Minibinder design against a dihydrodipicolinate reductase N-terminal domain

The target is a bacterial dihydrodipicolinate reductase N-terminal domain-containing protein, and the binder has 81 residues. The site combines a largely hydrophobic helix face with neighbouring strands and loops. All structures and outcomes here are computed; binding has not been measured.

Target: MRHLPPRLRRPIRVLVLGTGQMGCGIARLALEKQGLELVGAFGRRLERAGMDVGRAIGLDRDLHIPISADLVGAIKKSQPDVAIHATCSRLIDAAEEISALIRHGVHVVSIAEEMAYPACASPELACGRR

Starting design: SNDKSLVVKAGPAGDGIFLQIIIIRIDPELIEGYFLIVEIIFTAMKNELDKNGASKKVKKSLKKFKKEAEKKLKKLKDELN

Here is the predicted structure of the unmutated complex.
């Protein structure tokens, strides 16, 4: 049973947008962090649609949380408090994703990676290592 | 109000913007959650930098960015309470 941090009455329900290296890393940490609960995942890549997040982050078991390519569907099914927006989307696609979250009353924490660090300046790193 | 936002921007050694975290529609009841989320974001980024053999300079800049984000969240927490 997970213990709650001080001043939290219940775990914060987290939806992760993005299935690249950062998105998967965030999902793994959200699963382990006291006070947070991973409840959903979204990614635009249809090849990953339906894949269990447990598989995507390298666990030996299912979490019964599918990676969805349908953002509004994922919001309705998972009922998140907060979305962590970590997609490697074009600006217009990211704006549409954030707008959908806001329209459905989901609070948003967005990560924007520009020329942050030499290793993070690569689209490959932002979208996952190859 | 529901249209309040927090933007935290940082880069190594005070150079241009390298990374930003944007919290949209800040909810006072979620403030402790925002601290937890900032923590896991920075941990994930540190883990990726470690995997890539990032220099000590880059890792030190990430640590400064984390402190700046936490400072802004604390200021916001104080203003909301």
């Amino acid at each position: 049973m997970r213990h709650l941090p001080p001043r939290l009455r219940r775990p914060i329900r987290v939806l992760v947008l993005g299935t690249g290296q950062m998105g998967c890393g965030i999902a793994r940490l959200a699963l382990e962090k006291q006070g947070l609960e991973l409840v959903g995942a979204f990614g635009r890549r249809l090849e990953r649609a339906g894949m269990d997040v447990g598989r995507a982050i390298g666990l030996d078991r299912d979490l019964h949380i599918p990676i969805s390519a349908d953002l509004v569907g994922a919001i309705k099914k998972s009922q998140p408090d907060v979305a962590i927006h970590a997609t490697c989307s074009r600006l217009i696609d990211a704006a549409e994703e954030i707008s959908a979250l806001i329209r459905h009353g989901v609070h948003v924490v967005s990560i924007a990676e520009e020329m942050a660090y030499p290793a993070c300046a690569s689209p490959e790193l932002a979208c996952g290592r190859r | 109000s529901n249209d309040k936002s927090l933007v935290v921007k940082a880069g190594p050694a005070g150079d241009g913007i390298f990374l930003q975290i944007i919290i949209i529609r800040i909810d006072p009841e979620l403030i402790e959650g925002y601290f937890l989320i900032v923590e896991i974001i920075f941990t994930a980024m540190k883990n990726e930098l470690d995997k890539n053999g990032a220099s000590k300079k880059v890792k030190k800049s990430l640590k400064k960015f984390k402190k700046e984000a936490e400072k802004k969240l604390k200021k916001l927490k104080d203003e909301l309470n």

Mutant 1. Glu32Asp, Ile40Met and Ala44Leu sharply reduce predicted binding relative to the start. In the binder's first helix, Met40 trades target Lys33 for Ile26, while Leu44 trades target Ile26 for Gly25 and Leu29. Asp32 adds target Arg7. The larger leucine may crowd the opposing helix, though no replacement is tested alone.

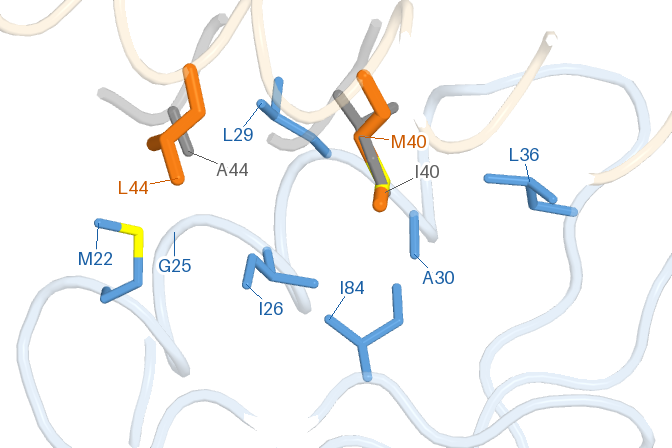
Ile40Met and Ala44Leu near target Met22, Ile26 and Leu29, with old side chains gray, new ones orange and target residues blue. Dashes in these pictures mark polar contacts in a single prediction; a bond that most other predictions lack is treated as absent in the text.

Mutant 2. With Ile40His, Ile41Tyr and Met45Lys, predicted affinity is much lower than at the start. His40 keeps the same neighbours, Tyr41 leaves target Ile84 and hydrogen-bonds to Glu113, and Lys45 exchanges target Met22 for a salt bridge to Glu113. The polar bonds probably fail to repay the disturbed hydrophobic packing.

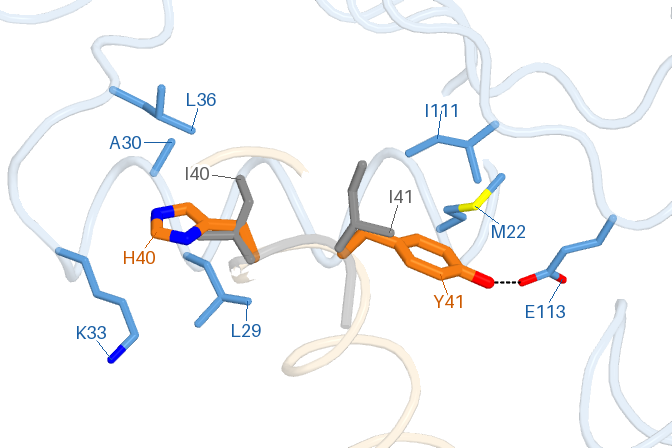
Ile40His and Ile41Tyr near target Met22, Leu29, Ile111 and Glu113.

Mutant 3. Ile21Ser, Leu30Met, Tyr34Arg and Lys51Arg greatly reduce predicted binding against the start. Helix residue 34 gives up packing on target Val109 to hydrogen-bond with His107, which Met30 still touches. The binder shifts, and its edge strand loses backbone bonds to target Val108 and Ala112, a plausible cause of the drop.

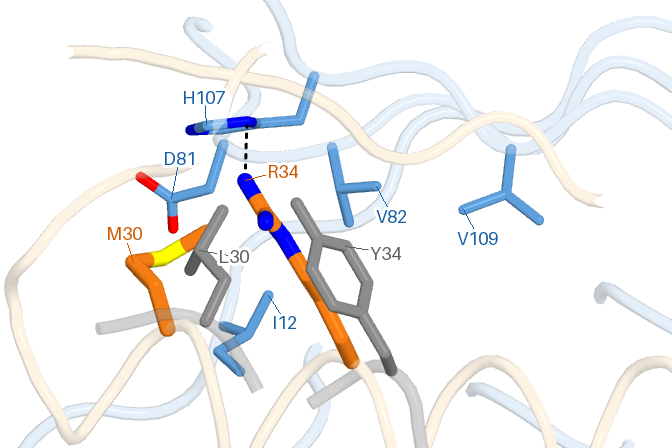
Leu30Met and Tyr34Arg near target His107 and Val109.

Mutant 4. Asp3Thr, Ile17Arg and Asp50Ile leave predicted binding essentially unchanged. Binder positions 3 and 50 make no lasting target contact, and strand residue 17 loses only a marginal one with target Glu114. The start remains the best design so far.

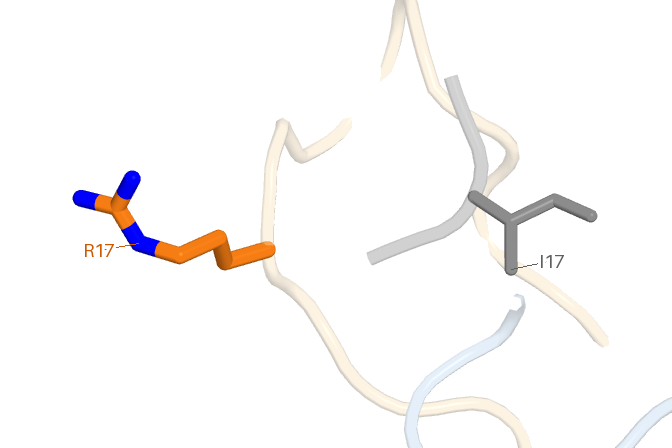
Ile17Arg, with the old binder overlaid on the new pose and no target residue near enough to draw.

Mutant 5. After Ile17Val, Gln20Phe and Ile24Pro, predicted affinity is about level with the start. The strand slides: Phe20 takes over the backbone bond to target Ser110, and binder Phe18 pairs with Ala112. Val17 reaches target Met115, while Pro24 trades Val108 for the stretch from Gly105 to His107. Gains and losses appear to cancel.

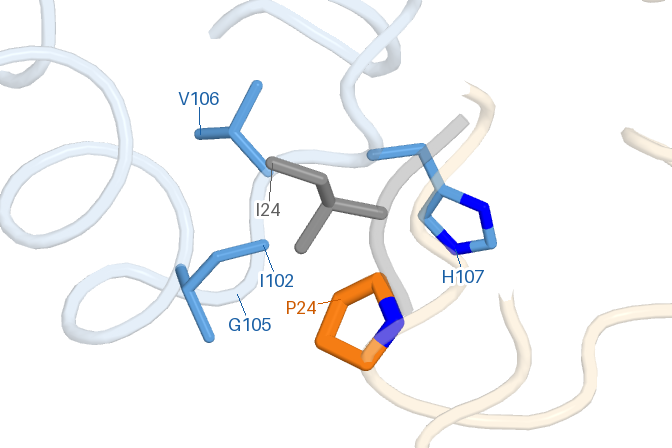
Ile24Pro near target Ile102, Gly105 and His107, with the old binder overlaid on the new pose.

Mutant 6. Ile22Glu, Arg25Ala and Ile41Phe give lower predicted affinity than the start. Glu22 keeps its backbone bond to target Ser110, but Ala25, in a loop, cannot replace arginine's packing and hydrogen bond at target Ile102. Phe41 trades target Ile84 for Met22 and, like tyrosine, may be too bulky here.

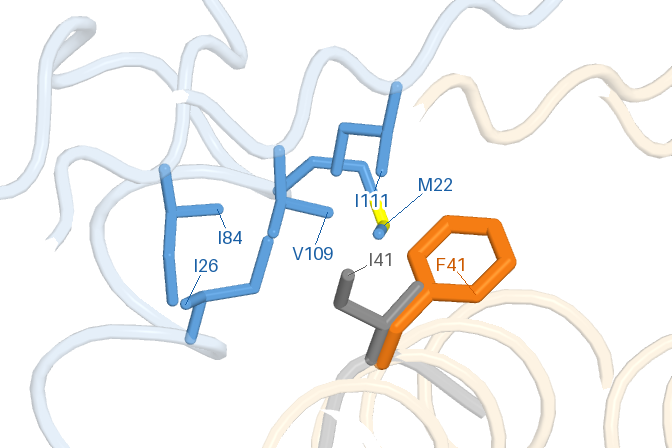
Ile41Phe near target Met22, Ile84 and Ile111.

Mutant 7. Pro12Asp, Gln20Glu, Ile24Pro and Asn52Lys improve predicted binding, making this the best design so far. Asp12 stays clear of the target, and Glu20 keeps the backbone bond to target Ala112. Pro24, lacking an amide hydrogen, loses its bond to target Val108 but still packs there. Binder Lys52 and Glu48 now reach target Met115, and binder Ile21 meets Ile111. This wider packing may explain the gain; proline brought no net benefit in mutant 5.

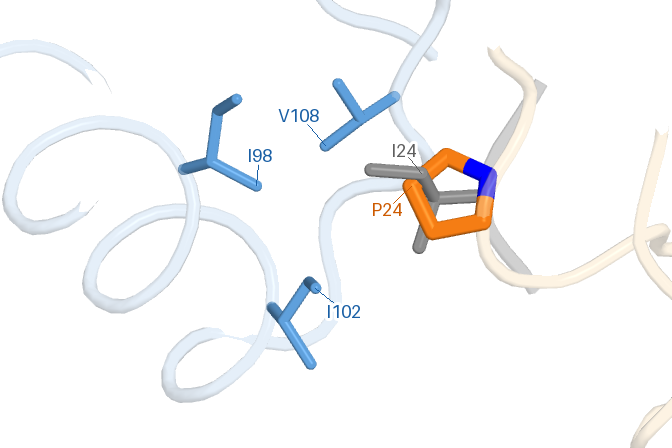
Ile24Pro near target Ile98, Ile102 and Val108.

Mutant 8. Phe18Asn, Leu19Tyr and Leu36Ile leave predicted binding about unchanged from mutant 7, which is kept. On the strand, Asn18 adds a hydrogen bond to target Glu114, and Tyr19 packs on Ile111 and Glu113. Helix residue Ile36 trades target Pro5 and Gly35 for Leu8. Lost contacts with target Met115 may offset the additions.

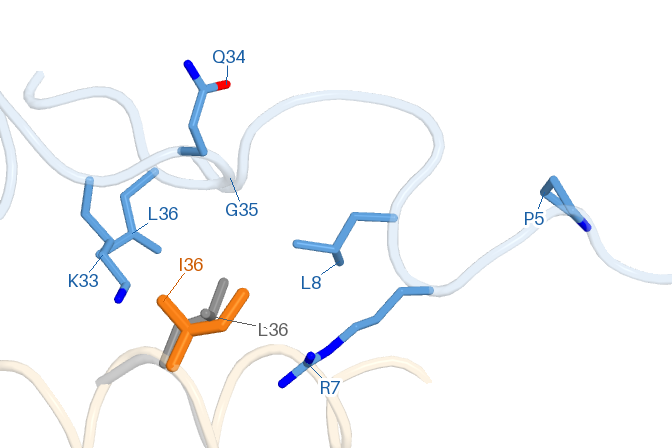
Leu36Ile near target Pro5, Leu8, Lys33 and Leu36.

Mutant 9. Ile17Glu, Ile21Trp, Ile37Met and Leu49Ile lower predicted affinity far below mutant 7. Trp21 sits on target Val109 instead of Ile111, Met37 loses target Leu36, and Ile49 leaves Met115. The binder moves, breaking backbone bonds to target Ser110, Ala112 and Glu114. The bulky tryptophan may be displacing the strand.

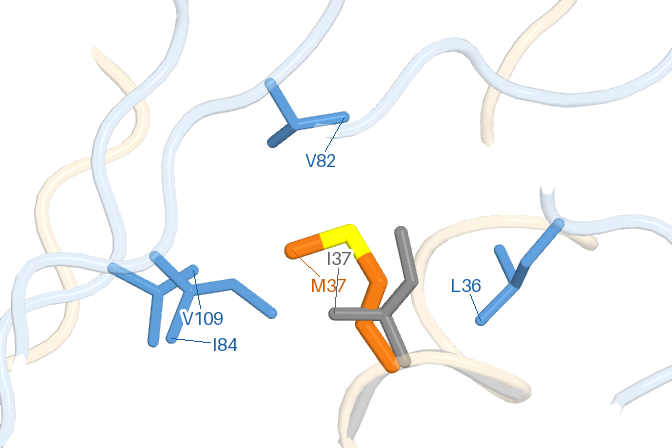
Ile37Met near target Leu36, Val82, Ile84 and Val109, with the old binder overlaid on the new pose.

Mutant 10. With Glu20Phe, Ile22Met and Leu30Asn, predicted binding is reduced against mutant 7. Both strand replacements keep their backbone bonds, but loop residue Asn30 holds only target Ile12, losing Val82 and His107. The pose shifts, and binder Asp27 loses its hydrogen bond to target His107. Asparagine seems too polar for this patch.

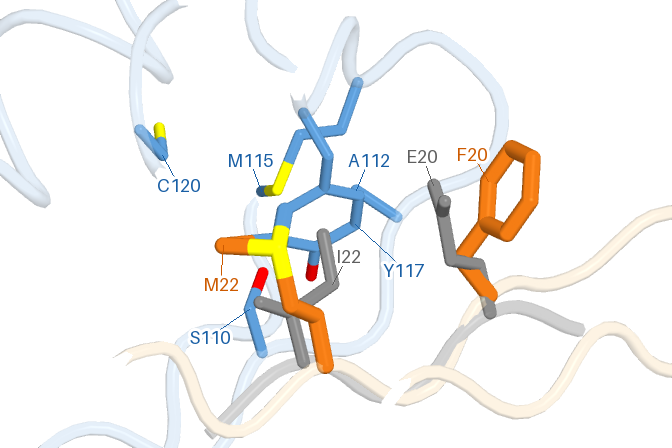
Ile22Met and Glu20Phe near target Ser110 and Ala112, with the old binder overlaid on the new pose.

Mutant 11. Ile22Val, Ile23Val and Gly33Pro leave predicted affinity much the same, so mutant 7 stays. Both valines retain the β-branching that suits a strand, with Val22 still bonded to target Ser110 and Val23 against Val109. Pro33 settles onto target Ile12, while binder Leu30 loses Val82.

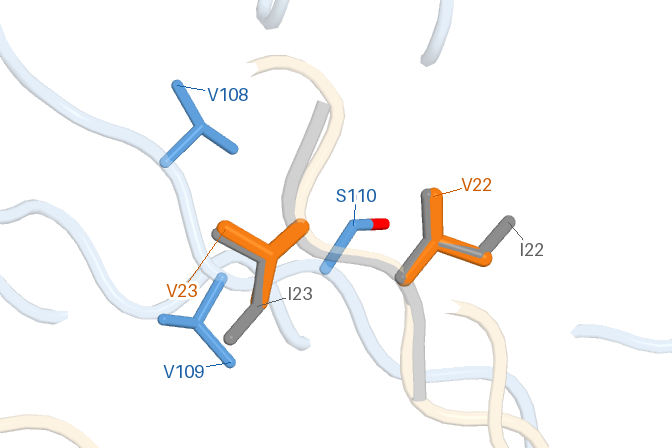
Ile22Val and Ile23Val near target Val109 and Ser110.

Mutant 12. Phe18Ser, Leu19Val and Lys51Arg raise predicted affinity above mutant 7, and all are carried forward in the new best design so far. Ser18 keeps the backbone bond to target Glu114, Val19 gains Ile111, and Arg51 only grazes Gln21. Binder Ile17 now packs on target Met115, and binder Ala54 and Val58 on Tyr117. Tyr19 also reached target Ile111 without benefit, so the smaller side chains may help by letting this whole end settle.

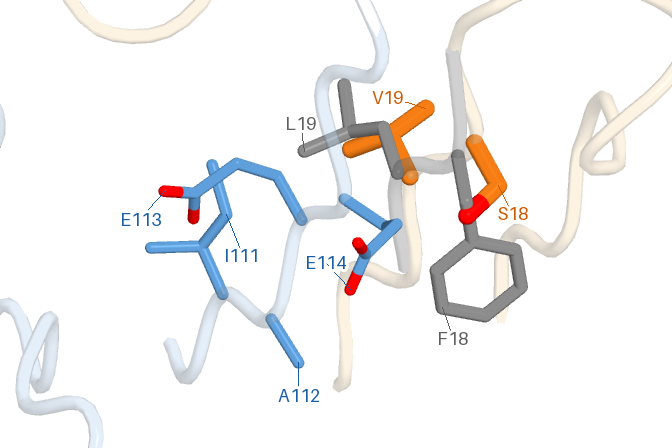
Phe18Ser and Leu19Val near target Ile111 and Glu114.

Mutant 13. Thr43Tyr, Met45Phe and Lys77Asp reduce predicted binding relative to mutant 12. Tyr43 largely loses target Leu29, while Phe45 adds Ile111 and Asp77 forms a salt bridge with Arg7. Binder Glu48 and Leu49 leave target Met115. The aromatic rings may unseat the helix, at a cost the charge pairing does not recover.

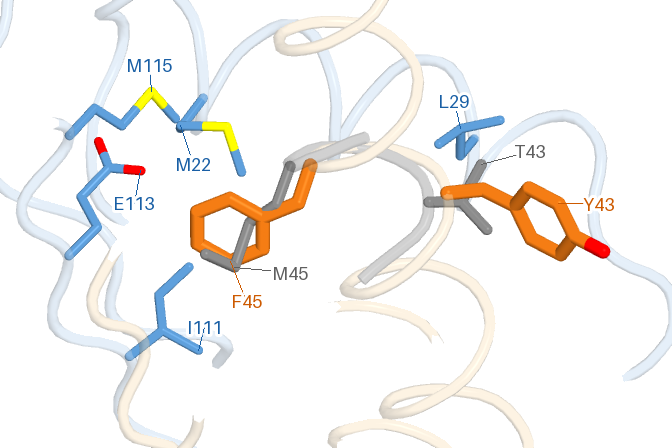
Met45Phe and Thr43Tyr near target Met22, Leu29 and Ile111.

Mutant 14. For Ala13Leu, Leu30Ile, Asn47Ala and Ser55Gly, predicted affinity is lower than for mutant 12. Only position 30 has firm target contacts, and isoleucine there misses target Val82. Binder Glu48 and Leu49 again leave target Met115. Both losses were tolerated earlier, so the contacts do not fully explain the result.

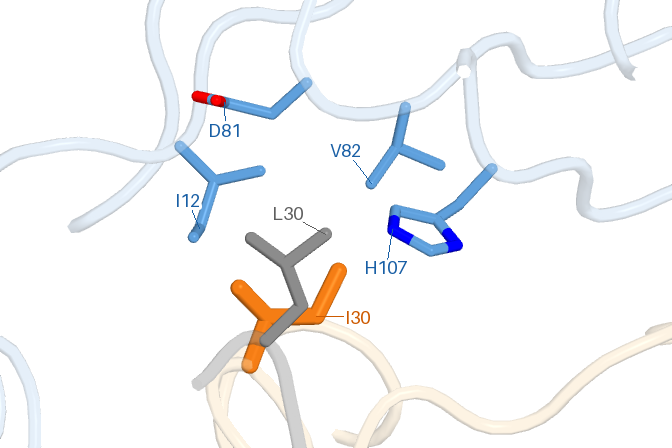
Leu30Ile near target Ile12, Val82 and His107.

Mutant 15. Ile17Leu, Arg25Phe, Asp27Gly and Ala54Phe reduce predicted binding against mutant 12. Leu17 stays on target Met115, and Phe25 packs on His107, but Gly27 has no side chain to hydrogen-bond with that histidine. Phe54 spreads across target Met115, Ala116 and Tyr117, while binder Val58 loses Tyr117. The added aromatic packing apparently does not compensate.

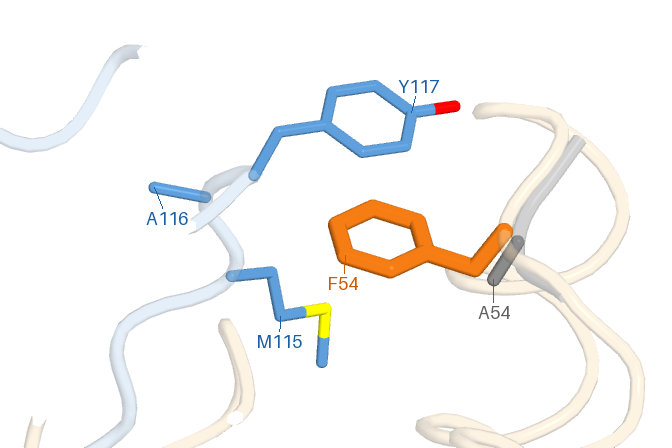
Ala54Phe near target Met115, Ala116 and Tyr117.

Mutant 16. Gly16Ser, Asp27Thr and Ile40Val give much lower predicted affinity than mutant 12. Ser16 exchanges the backbone bond to target Ala116 for a hydrogen bond to Glu114, Thr27 leaves His107, and the shorter Val40 loses target Ala30 and Leu36 while gaining Ile26. The binder shifts and sheds backbone bonds to target Ala112 and Glu114, probably much of the cost.

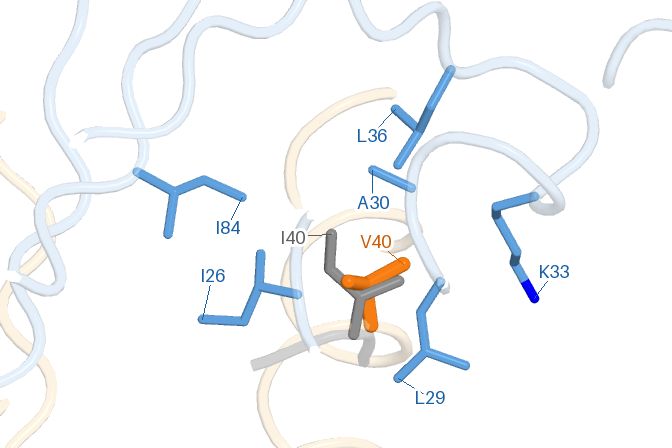
Ile40Val near target Ile26, Leu29, Ala30 and Leu36.

Mutant 12 is the best design overall, with a confidently modelled interface and predicted binding greatly improved over the start. It carries Pro12Asp, Phe18Ser, Leu19Val, Gln20Glu, Ile24Pro, Lys51Arg and Asn52Lys.

Final design: SNDKSLVVKAGDAGDGISVEIIIPRIDPELIEGYFLIVEIIFTAMKNELDRKGASKKVKKSLKKFKKEAEKKLKKLKDELN

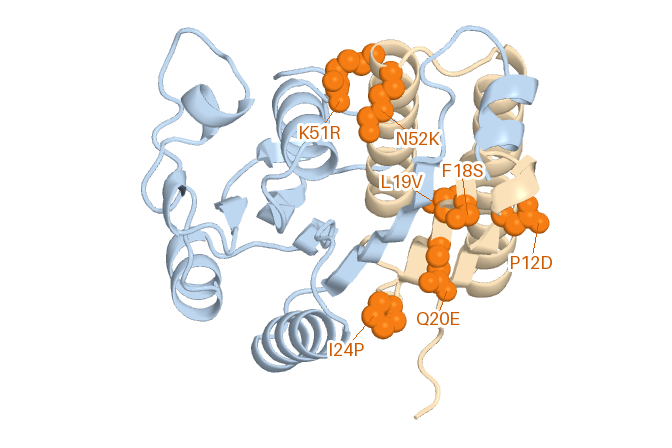
The final complex, with the target pale blue, the binder pale orange and side chains that differ from the start as orange spheres.

The predictions favor a binder strand whose residues 16, 18, 20 and 22 pair through their backbones with target Ala116, Glu114, Ala112 and Ser110. Side chains at 18, 20 and 22 can vary, while aliphatic residues at 17, 19 and 23 cover target Met115, Ile111 and Val109. In the following loop, they favor Asp27 for hydrogen bonding to target His107 and Leu30 for the hydrophobic patch beside it.

On the binder's helix, the preferred set is Tyr34 against target Val109, isoleucines at 37, 40 and 41 on the hydrophobic face, and small Ala44 and flexible Met45 against target Met22. Binder Leu49, Ala54 and Val58 extend the packing to target Met115 and Tyr117. Since replacements always come in groups, individual preferences remain inferences. The predictions argue against bulky residues at binder positions 21, 41 and 43 to 45, polar replacements at 30 and 40, and trading close packing or strand pairing for salt bridges.